Designing a minibinder against a GCN5 family acetyltransferase

A glycine sits just ahead of a helix on our target, a GCN5 family acetyltransferase from the Burkholderia cepacia complex. Having no side chain, it leaves its backbone open to a partner. The site also takes in that helix and the target's first strand.

The target sequence is: MHFRSAVVSDLASIEELLRINGLPTEGVAEHMTNFVVAEELSAVVGCGGIEYYDNFALIRSVAVAEHARGSGLGKSIVSHLLTACRAHAVQSVCLLTTTAEEYFAGLGFVRVARHEVPPSLLASSQFQGVCPGSATAMLMAL

The starting minibinder, 65 residues long, is: NIDYIIIAPAFEEDGRYFIPFTVVRDGREEMYMATFDEDGELLDEFEEEIERLIRQAFEDNFVNQ

This is the structural model for those sequences.
Amino acid sequence: MHFRSAVVSDLASIEELLRINGLPTEGVAEHMTNFVVAEELSAVVGCGGIEYYDNFALIRSVAVAEHARGSGLGKSIVSHLLTACRAHAVQSVCLLTTTAEEYFAGLGFVRVARHEVPPSLLASSQFQGVCPGSATAMLMAL
Amino acid sequence: NIDYIIIAPAFEEDGRYFIPFTVVRDGREEMYMATFDEDGELLDEFEEEIERLIRQAFEDNFVNQ
């Protein structure tokens, strides 16, 4: 399976994949150069992205098409995003999750209260009401 | 020419094994995932040098432990 950096022409496909998965699309276009996609037969079947703020990163918008679930794509996308975060020498990586808390804990993420999130990350729309208030914030030092 | 390879931590899902890795070639990143079945057989084809490294990573994570 091959993954690649997103290009401008991927925007519609990424937004459609996110919409089908019930995930927000706000900010995708703005951070497009830090998204990756997985392709199957020239169709986008997976995506995920990063927003960078000072020495911190927010992983966002990890989605896999329903027919491609259970094939390691979601975890591989997260792995590739973490590799990019390490190459950027960020201090910590944050994410918001409603369903995958145990998975991210196994990677070394720790659940944190919203007031424990590095303040620069609060500039992201993801913390400004776009993601559900019930989403768990998780943080990992790199 | 391959400049270097970054092999990410392996994981298991639904009885199969996965190794995410990135090949840096001539300054460009190529992102992949190697898939192994429950018997440890590699289901993907890669260049010989890459396959050798990925098979070694599989053995280190799932066989020689």
């Amino acid at each position: 399976m091959h993954f690649r950096s997103a290009v401008v022409s991927d925007l519609a496909s990424i937004e459609e994949l996110l919409r089908i998965n019930g995930l927000p699309t706000e900010g995708v276009a703005e951070h497009m150069t830090n998204f990756v996609v997985a392709e199957e037969l020239s169709a986008v079947v997976g995506c995920g992205g990063i927003e960078y703020y000072d020495n911190f990163a927010l992983i966002r918008s990890v989605a896999v098409a329903e027919h491609a679930r259970g094939s390691g794509l979601g975890k591989s996308i997260v792995s590739h995003l973490l590799t990019a975060c390490r190459a950027h020498a960020v201090q910590s990586v944050c994410l918001l999750t409603t369903t995958a808390e145990e998975y991210f804990a196994g990677l070394g993420f720790v659940r944190v209260a919203r007031h424990e999130v590095p303040p620069s990350l609060l500039a992201s729309s993801q913390f400004q009401g776009v993601c559900p208030g019930s989403a768990t914030a998780m943080l990992m030092a790199l | 020419n391959i400049d270097y390879i970054i092999i990410a931590p392996a994981f298991e899902e639904d009885g199969r094994y996965f190794i995410p890795f990135t090949v840096v070639r001539d300054g460009r990143e190529e992102m992949y995932m190697a898939t192994f079945d429950e018997d440890g057989e590699l289901l993907d084809e890669f260049e010989e040098e890459i396959e050798r490294l990925i098979r070694q990573a599989f053995e280190d994570n799932f066989v020689n432990q």

Every structure and binding outcome here is computed rather than measured. Each round tests a substitution in the parent sequence, the best design so far.

At the start, binder Phe11 and Phe18 lie against that glycine, target Gly72. Binder Pro20 meets the helix, while binder Met31, Tyr32 and Met33 run alongside the target's first residues.

Problem 1. Should F11I, in the binder's second strand, be adopted?

Solution. No; it is predicted to undermine binding severely. Phe11 rests against target Gly72 and Lys75, whereas isoleucine reaches only Lys75, and binder Met33 also loses Gly72. A flat ring probably covers the exposed glycine better than a short, branched chain.

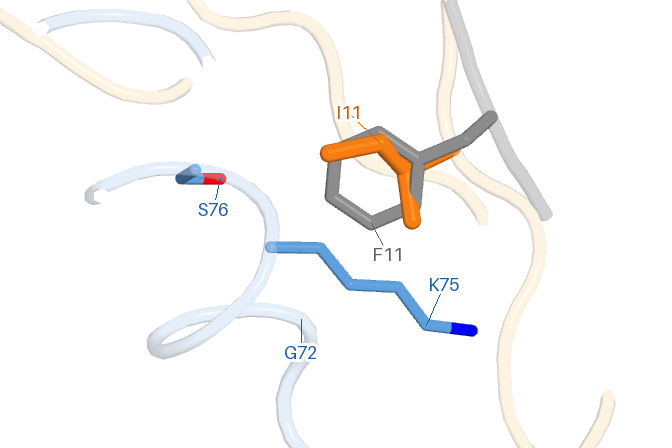
F11I, with the old side chain in gray, the new one in orange, and target Gly72, Lys75 and Ser76 in blue. These views use one predicted model apiece and draw its polar contacts as dashes; the discussion ignores those that don't recur across predictions.

Problem 2. What does D44Y, in a binder loop, do to binding?

Solution. It greatly weakens predicted binding. Asp44 hydrogen-bonds to the backbone of target Met1, but tyrosine finds no lasting contact, and binder Glu13 leaves target Gly70. A small carboxylate may suit this chain end better than a bulky ring.

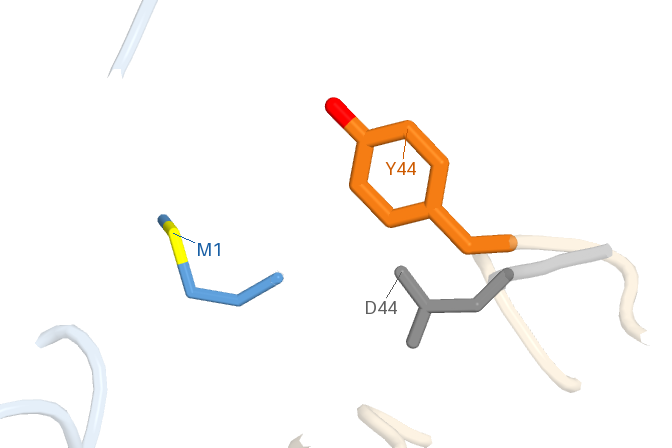
D44Y beside target Met1.

Problem 3. State whether Y32R, in the binder's fourth strand, is favourable or unfavourable.

Solution. Strongly unfavourable, by prediction. Tyr32 leans on target His2, and its backbone hydrogen-bonds to target His80. With arginine, the binder cannot be placed reliably. The ring may help seat this strand, but there are no trustworthy new contacts to compare.

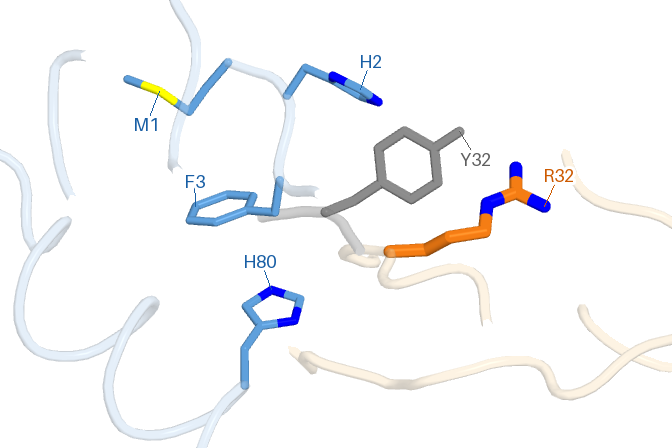
Y32R with target Met1, His2, Phe3 and His80.

Problem 4. Should R16M, in the binder's third strand, go into the design?

Solution. Optional; predicted binding seems unaffected. Arg16 only grazes target Gly70 and Ser71, so little is lost when methionine makes no stable contact. The parent sequence keeps arginine.

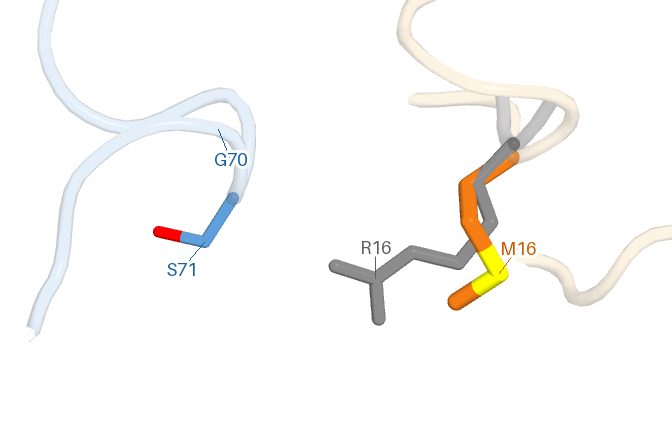
R16M near target Gly70 and Ser71.

Problem 5. What does F11M do to binding?

Solution. It sharply weakens modelled binding. Where the binder's ring lay on target Gly72 and Lys75, methionine leaves the whole arrangement uncertain. Hydrophobic character alone appears insufficient here.

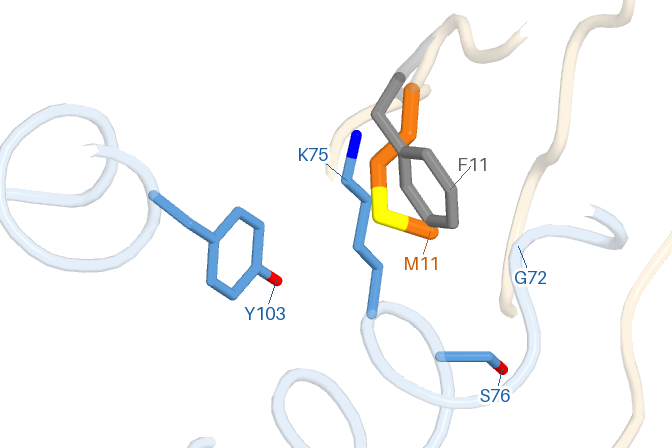
F11M with target Gly72, Lys75, Ser76 and Tyr103.

Problem 6. State whether M33Q, in the binder's fourth strand, is favourable or unfavourable.

Solution. Favourable in the prediction, and it joins the parent sequence. Glutamine preserves the backbone pairing with target Met1 and the packing against Phe3 and Ser76. It trades packing on target Met1 and Gly72 for hydrogen bonds to Ser76 and the Ser71 backbone. Although binder Glu13 slips off target Gly70, an amide seems to suit this partly polar spot, offering roughly methionine's reach with added hydrogen bonding.

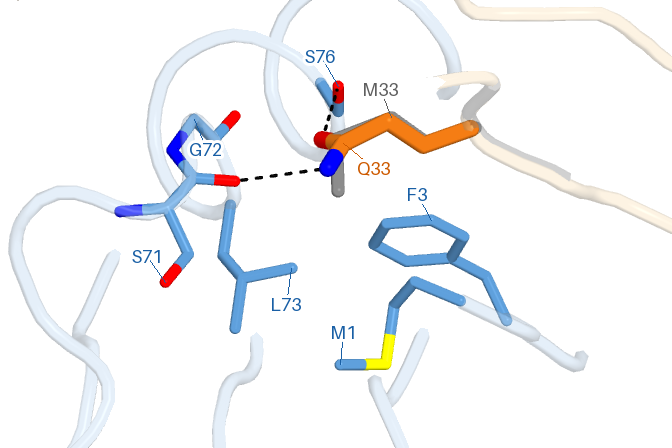
M33Q among target Met1, Phe3, Ser71, Gly72, Leu73 and Ser76.

Problem 7. Should F11Q be carried forward?

Solution. No; binding is expected to suffer badly. Glutamine keeps the contact with target Lys75 and hydrogen-bonds to Ser79 and Tyr103, but abandons Gly72. Binder Arg16 also loses a bond it now makes to the target Gly70 backbone. The new polar contacts apparently cannot replace the ring's fit.

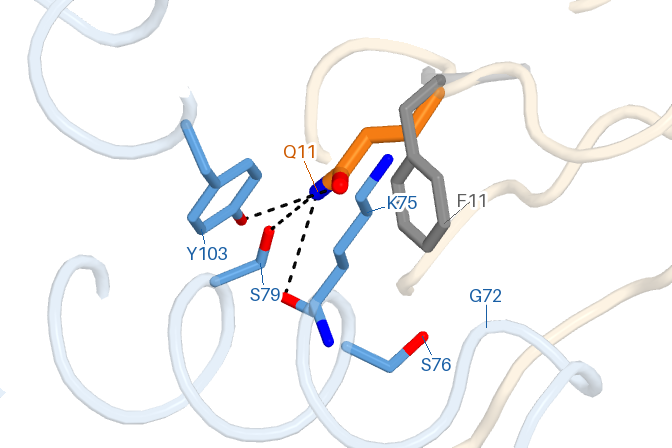
F11Q with target Gly72, Lys75, Ser76, Ser79 and Tyr103.

Problem 8. What does D14N, in a binder loop, do to binding?

Solution. It strengthens predicted binding and enters the parent sequence. Asp14 merely brushes target Gly70, while asparagine hydrogen-bonds to its backbone. Binder Glu13 regains Gly70, and binder Arg16 bonds to target Ser71. Unlike a carboxylate, an amide can donate a hydrogen bond, which may help settle the two loops together.

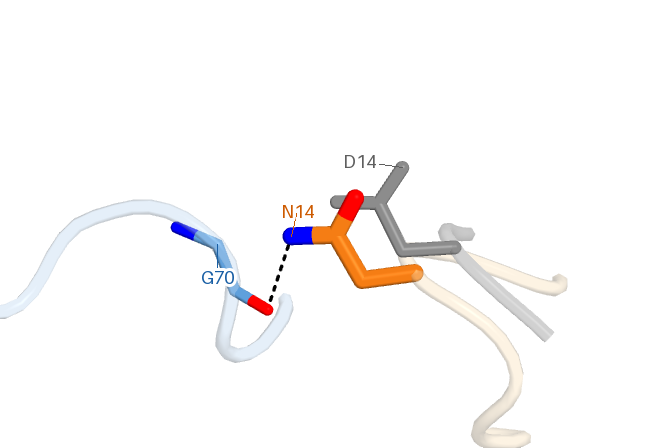
D14N beside target Gly70.

Problem 9. State whether R28E, in the binder's fourth strand, is favourable or unfavourable.

Solution. Neither; it looks neutral in the model, and Arg28 stays. Neither side chain holds a contact with the target. The bond from binder Arg16 to target Ser71 disappears without evident cost.

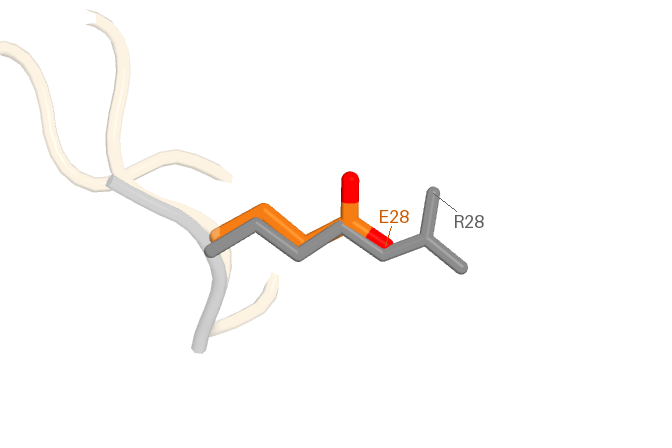
R28E, with no target residue close enough to draw.

Problem 10. Should E12K, in the binder's second strand, be adopted?

Solution. Optional; computed binding is about the same, and Glu12 remains. Both residues only skim target Lys75, probably too loosely for the charge reversal to matter.

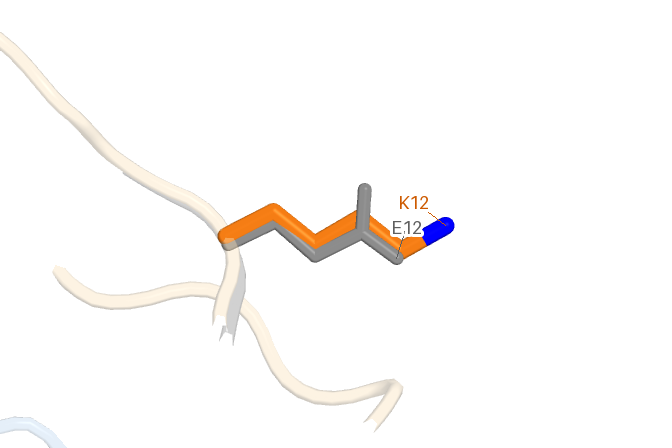
E12K, with no target residue near enough to show.

Problem 11. What does Q56E, in the binder's helix, do to binding?

Solution. Nothing notable; predicted binding holds steady. Neither glutamine nor glutamate engages the target consistently, and the parent sequence is unchanged.

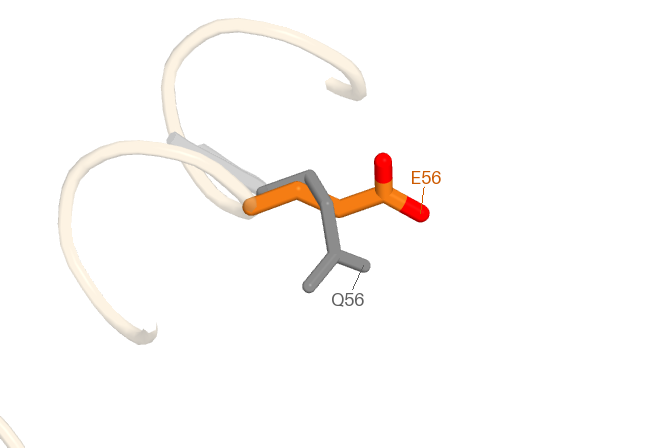
Q56E, with no target residue within drawing range.

Problem 12. State whether E13D, in the binder's second strand, is favourable or unfavourable.

Solution. Unfavourable, by prediction. Glu13 touches target Gly70 and hydrogen-bonds to the Gly72 backbone. The shorter aspartate instead forms a salt bridge with target Lys75. Binder Pro20 gains target His80, but binder Asn14 and Arg16 lose their bonds to target Gly70 and Ser71, respectively. The salt bridge seems a poor exchange for that network.

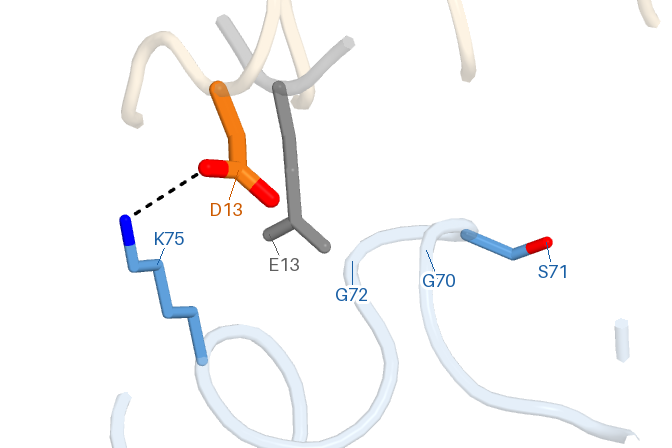
E13D with target Gly70, Ser71, Gly72 and Lys75.

Problem 13. Should F11W go into the design?

Solution. No; modelled binding falls steeply. Tryptophan retains target Gly72 and Lys75 and adds Ser76, while binder Asp44 regains its bond to target Met1. However, binder Glu13 loses target Gly70 and Gly72, and binder Asn14 loses its bond to Gly70. The larger ring may push these neighbours off the target loop.

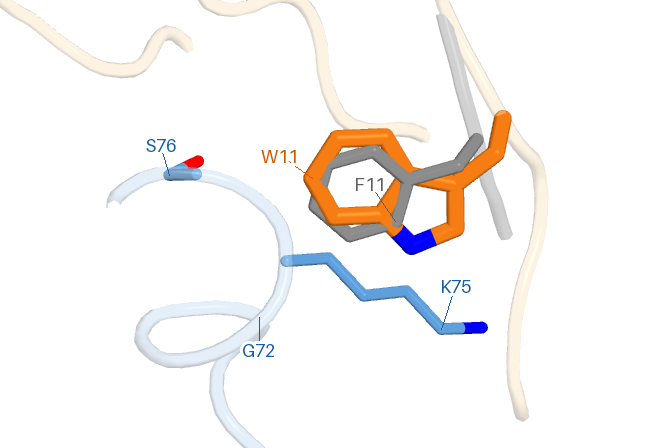
F11W against target Gly72, Lys75 and Ser76.

Problem 14. What does P9L, in a binder loop, do to binding?

Solution. It strengthens computed binding and is added to the parent sequence. Pro9 has no lasting contact, whereas leucine nestles against target Leu107 and bonds through its backbone to target Ser79. Replacing proline frees a backbone NH and extends a hydrophobic side chain, and both may help.

Binder Ala8, Phe11 and Pro20 also gain target Ser79, Leu107 and His80, respectively. In exchange, binder Ile6 leaves target Thr83, and binder Glu13 loses its hold on target Gly70 and Gly72.

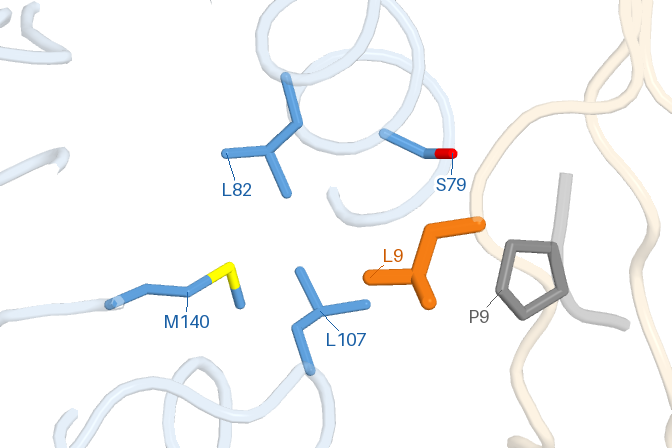
P9L with target Ser79, Leu82, Leu107 and Met140.

Problem 15. State whether E13I is favourable or unfavourable.

Solution. Markedly unfavourable in the model. Glu13 now only brushes target Gly72, Lys75 and Tyr103. Isoleucine settles against Lys75, but binder Phe11 loses target Leu107, binder Phe18 loses target Gly72, and binder Arg16 loses its bond to target Gly70. As with aspartate, engaging Lys75 seems to come at the neighbours' expense.

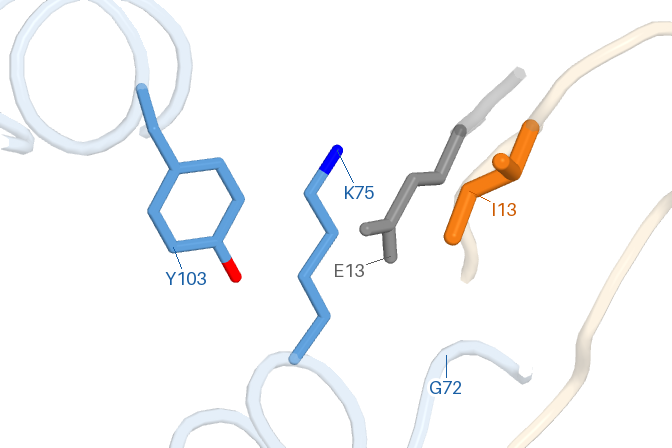
E13I near target Gly72, Lys75 and Tyr103.

Problem 16. Should P20Q, in the binder's third strand, be carried forward?

Solution. No; it is predicted to damage binding heavily. Pro20 fits against target Ser76, Ser79 and His80, and glutamine yields no dependable placement of the binder. There may be room against the helix only for a compact residue.

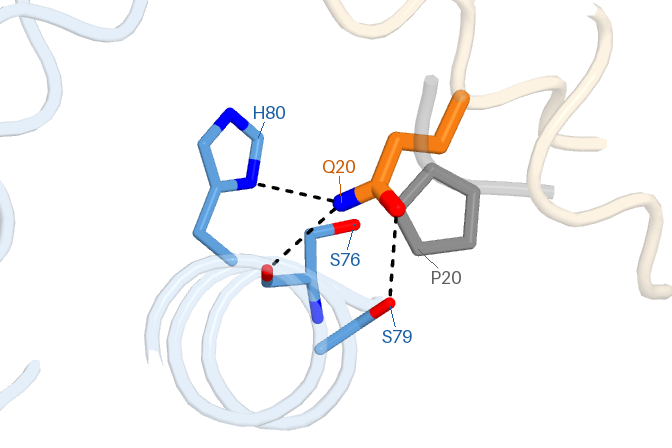
P20Q facing target Ser76, Ser79 and His80.

Problem 17. What does F11R do to binding?

Solution. It greatly weakens expected binding. Phe11 by now contacts target Gly72, Lys75, Ser76 and Leu107, while arginine gives no convincing complex. A flexible, positive chain presumably fits this patch poorly, especially beside a lysine.

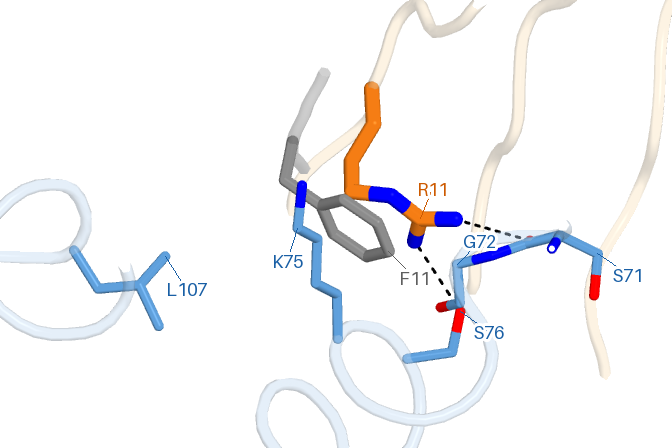
F11R with target Ser71, Gly72, Lys75, Ser76 and Leu107.

Problem 18. State whether E12M is favourable or unfavourable.

Solution. Neither; the prediction is neutral, so Glu12 stays. Methionine, like glutamate, hardly reaches target Lys75. Binder Glu13 gains a salt bridge to that lysine and binder Arg16 loses its bond to target Gly70, changes that may offset each other.

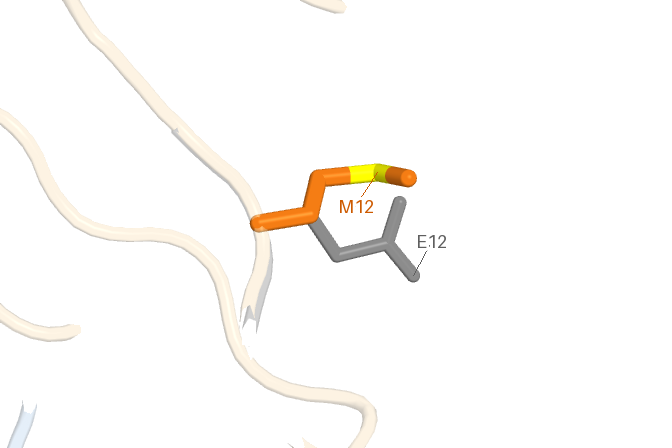
E12M, with no target residue close enough to appear.

Problem 19. Should M31F, in the binder's fourth strand, be adopted?

Solution. No; predicted binding drops sharply. Both side chains contact target Phe3, Arg4, Val36 and His80, but phenylalanine loses the backbone pairing with Phe3. Binder Phe11 and Gln33 also lose packing on target Leu107 and Ser76, respectively, although binder Glu13 recovers its bond to target Gly72. The rigid ring may wedge the paired strands apart.

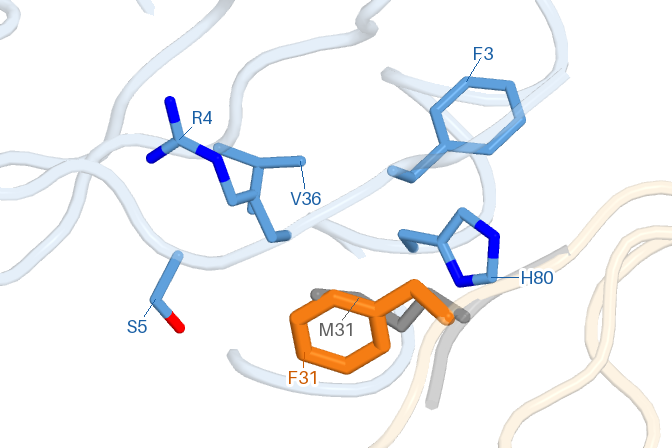
M31F among target Phe3, Arg4, Ser5, Val36 and His80.

The best design combines M33Q, D14N and P9L. It is predicted to bind far better than the start, and its interface is modelled with confidence.

Its sequence is: NIDYIIIALAFEENGRYFIPFTVVRDGREEMYQATFDEDGELLDEFEEEIERLIRQAFEDNFVNQ

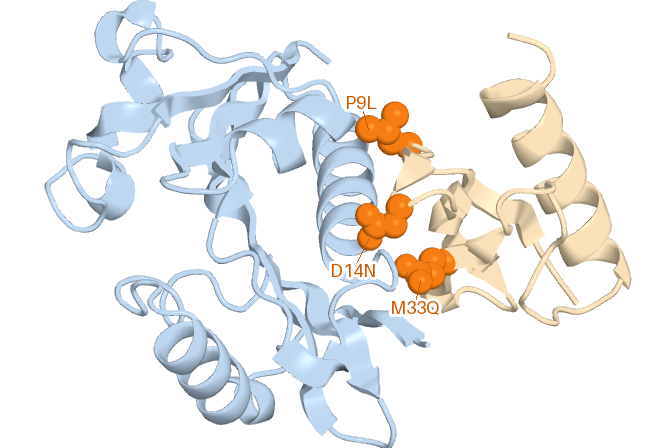
The final complex, with the target in pale blue, the binder in pale orange and the side chains changed from the start as orange spheres.

Along the target helix, the predictions favor closely fitting nonpolar side chains. Binder Phe11 covers target Gly72, Lys75, Ser76 and Leu107, and none of the aliphatic, polar, charged or larger aromatic replacements tried comes close. Compact Pro20 on the binder meets target Ser76, Ser79 and His80, while binder Leu9 reaches target Leu107 and offers its backbone to Ser79. Binder Ala8 and Phe18 also make contact, though neither is varied here.

Beside the target's first strand, the predictions favor flexible methionine at binder position 31, preserving the backbone pairing, and tyrosine at 32. Near the target's glycine-rich loop they favor amides at binder positions 14 and 33, which can bond to exposed backbone. They also support keeping binder Glu13 and Asp44, although neither has a firm contact in the final model.

Binder positions 12, 16, 28 and 56 tolerate the substitutions tried. What the predictions discourage is extra bulk at binder positions 11, 20 and 31, arginine in place of the rings at 11 and 32, and a new contact with target Lys75 that costs neighbouring hydrogen bonds.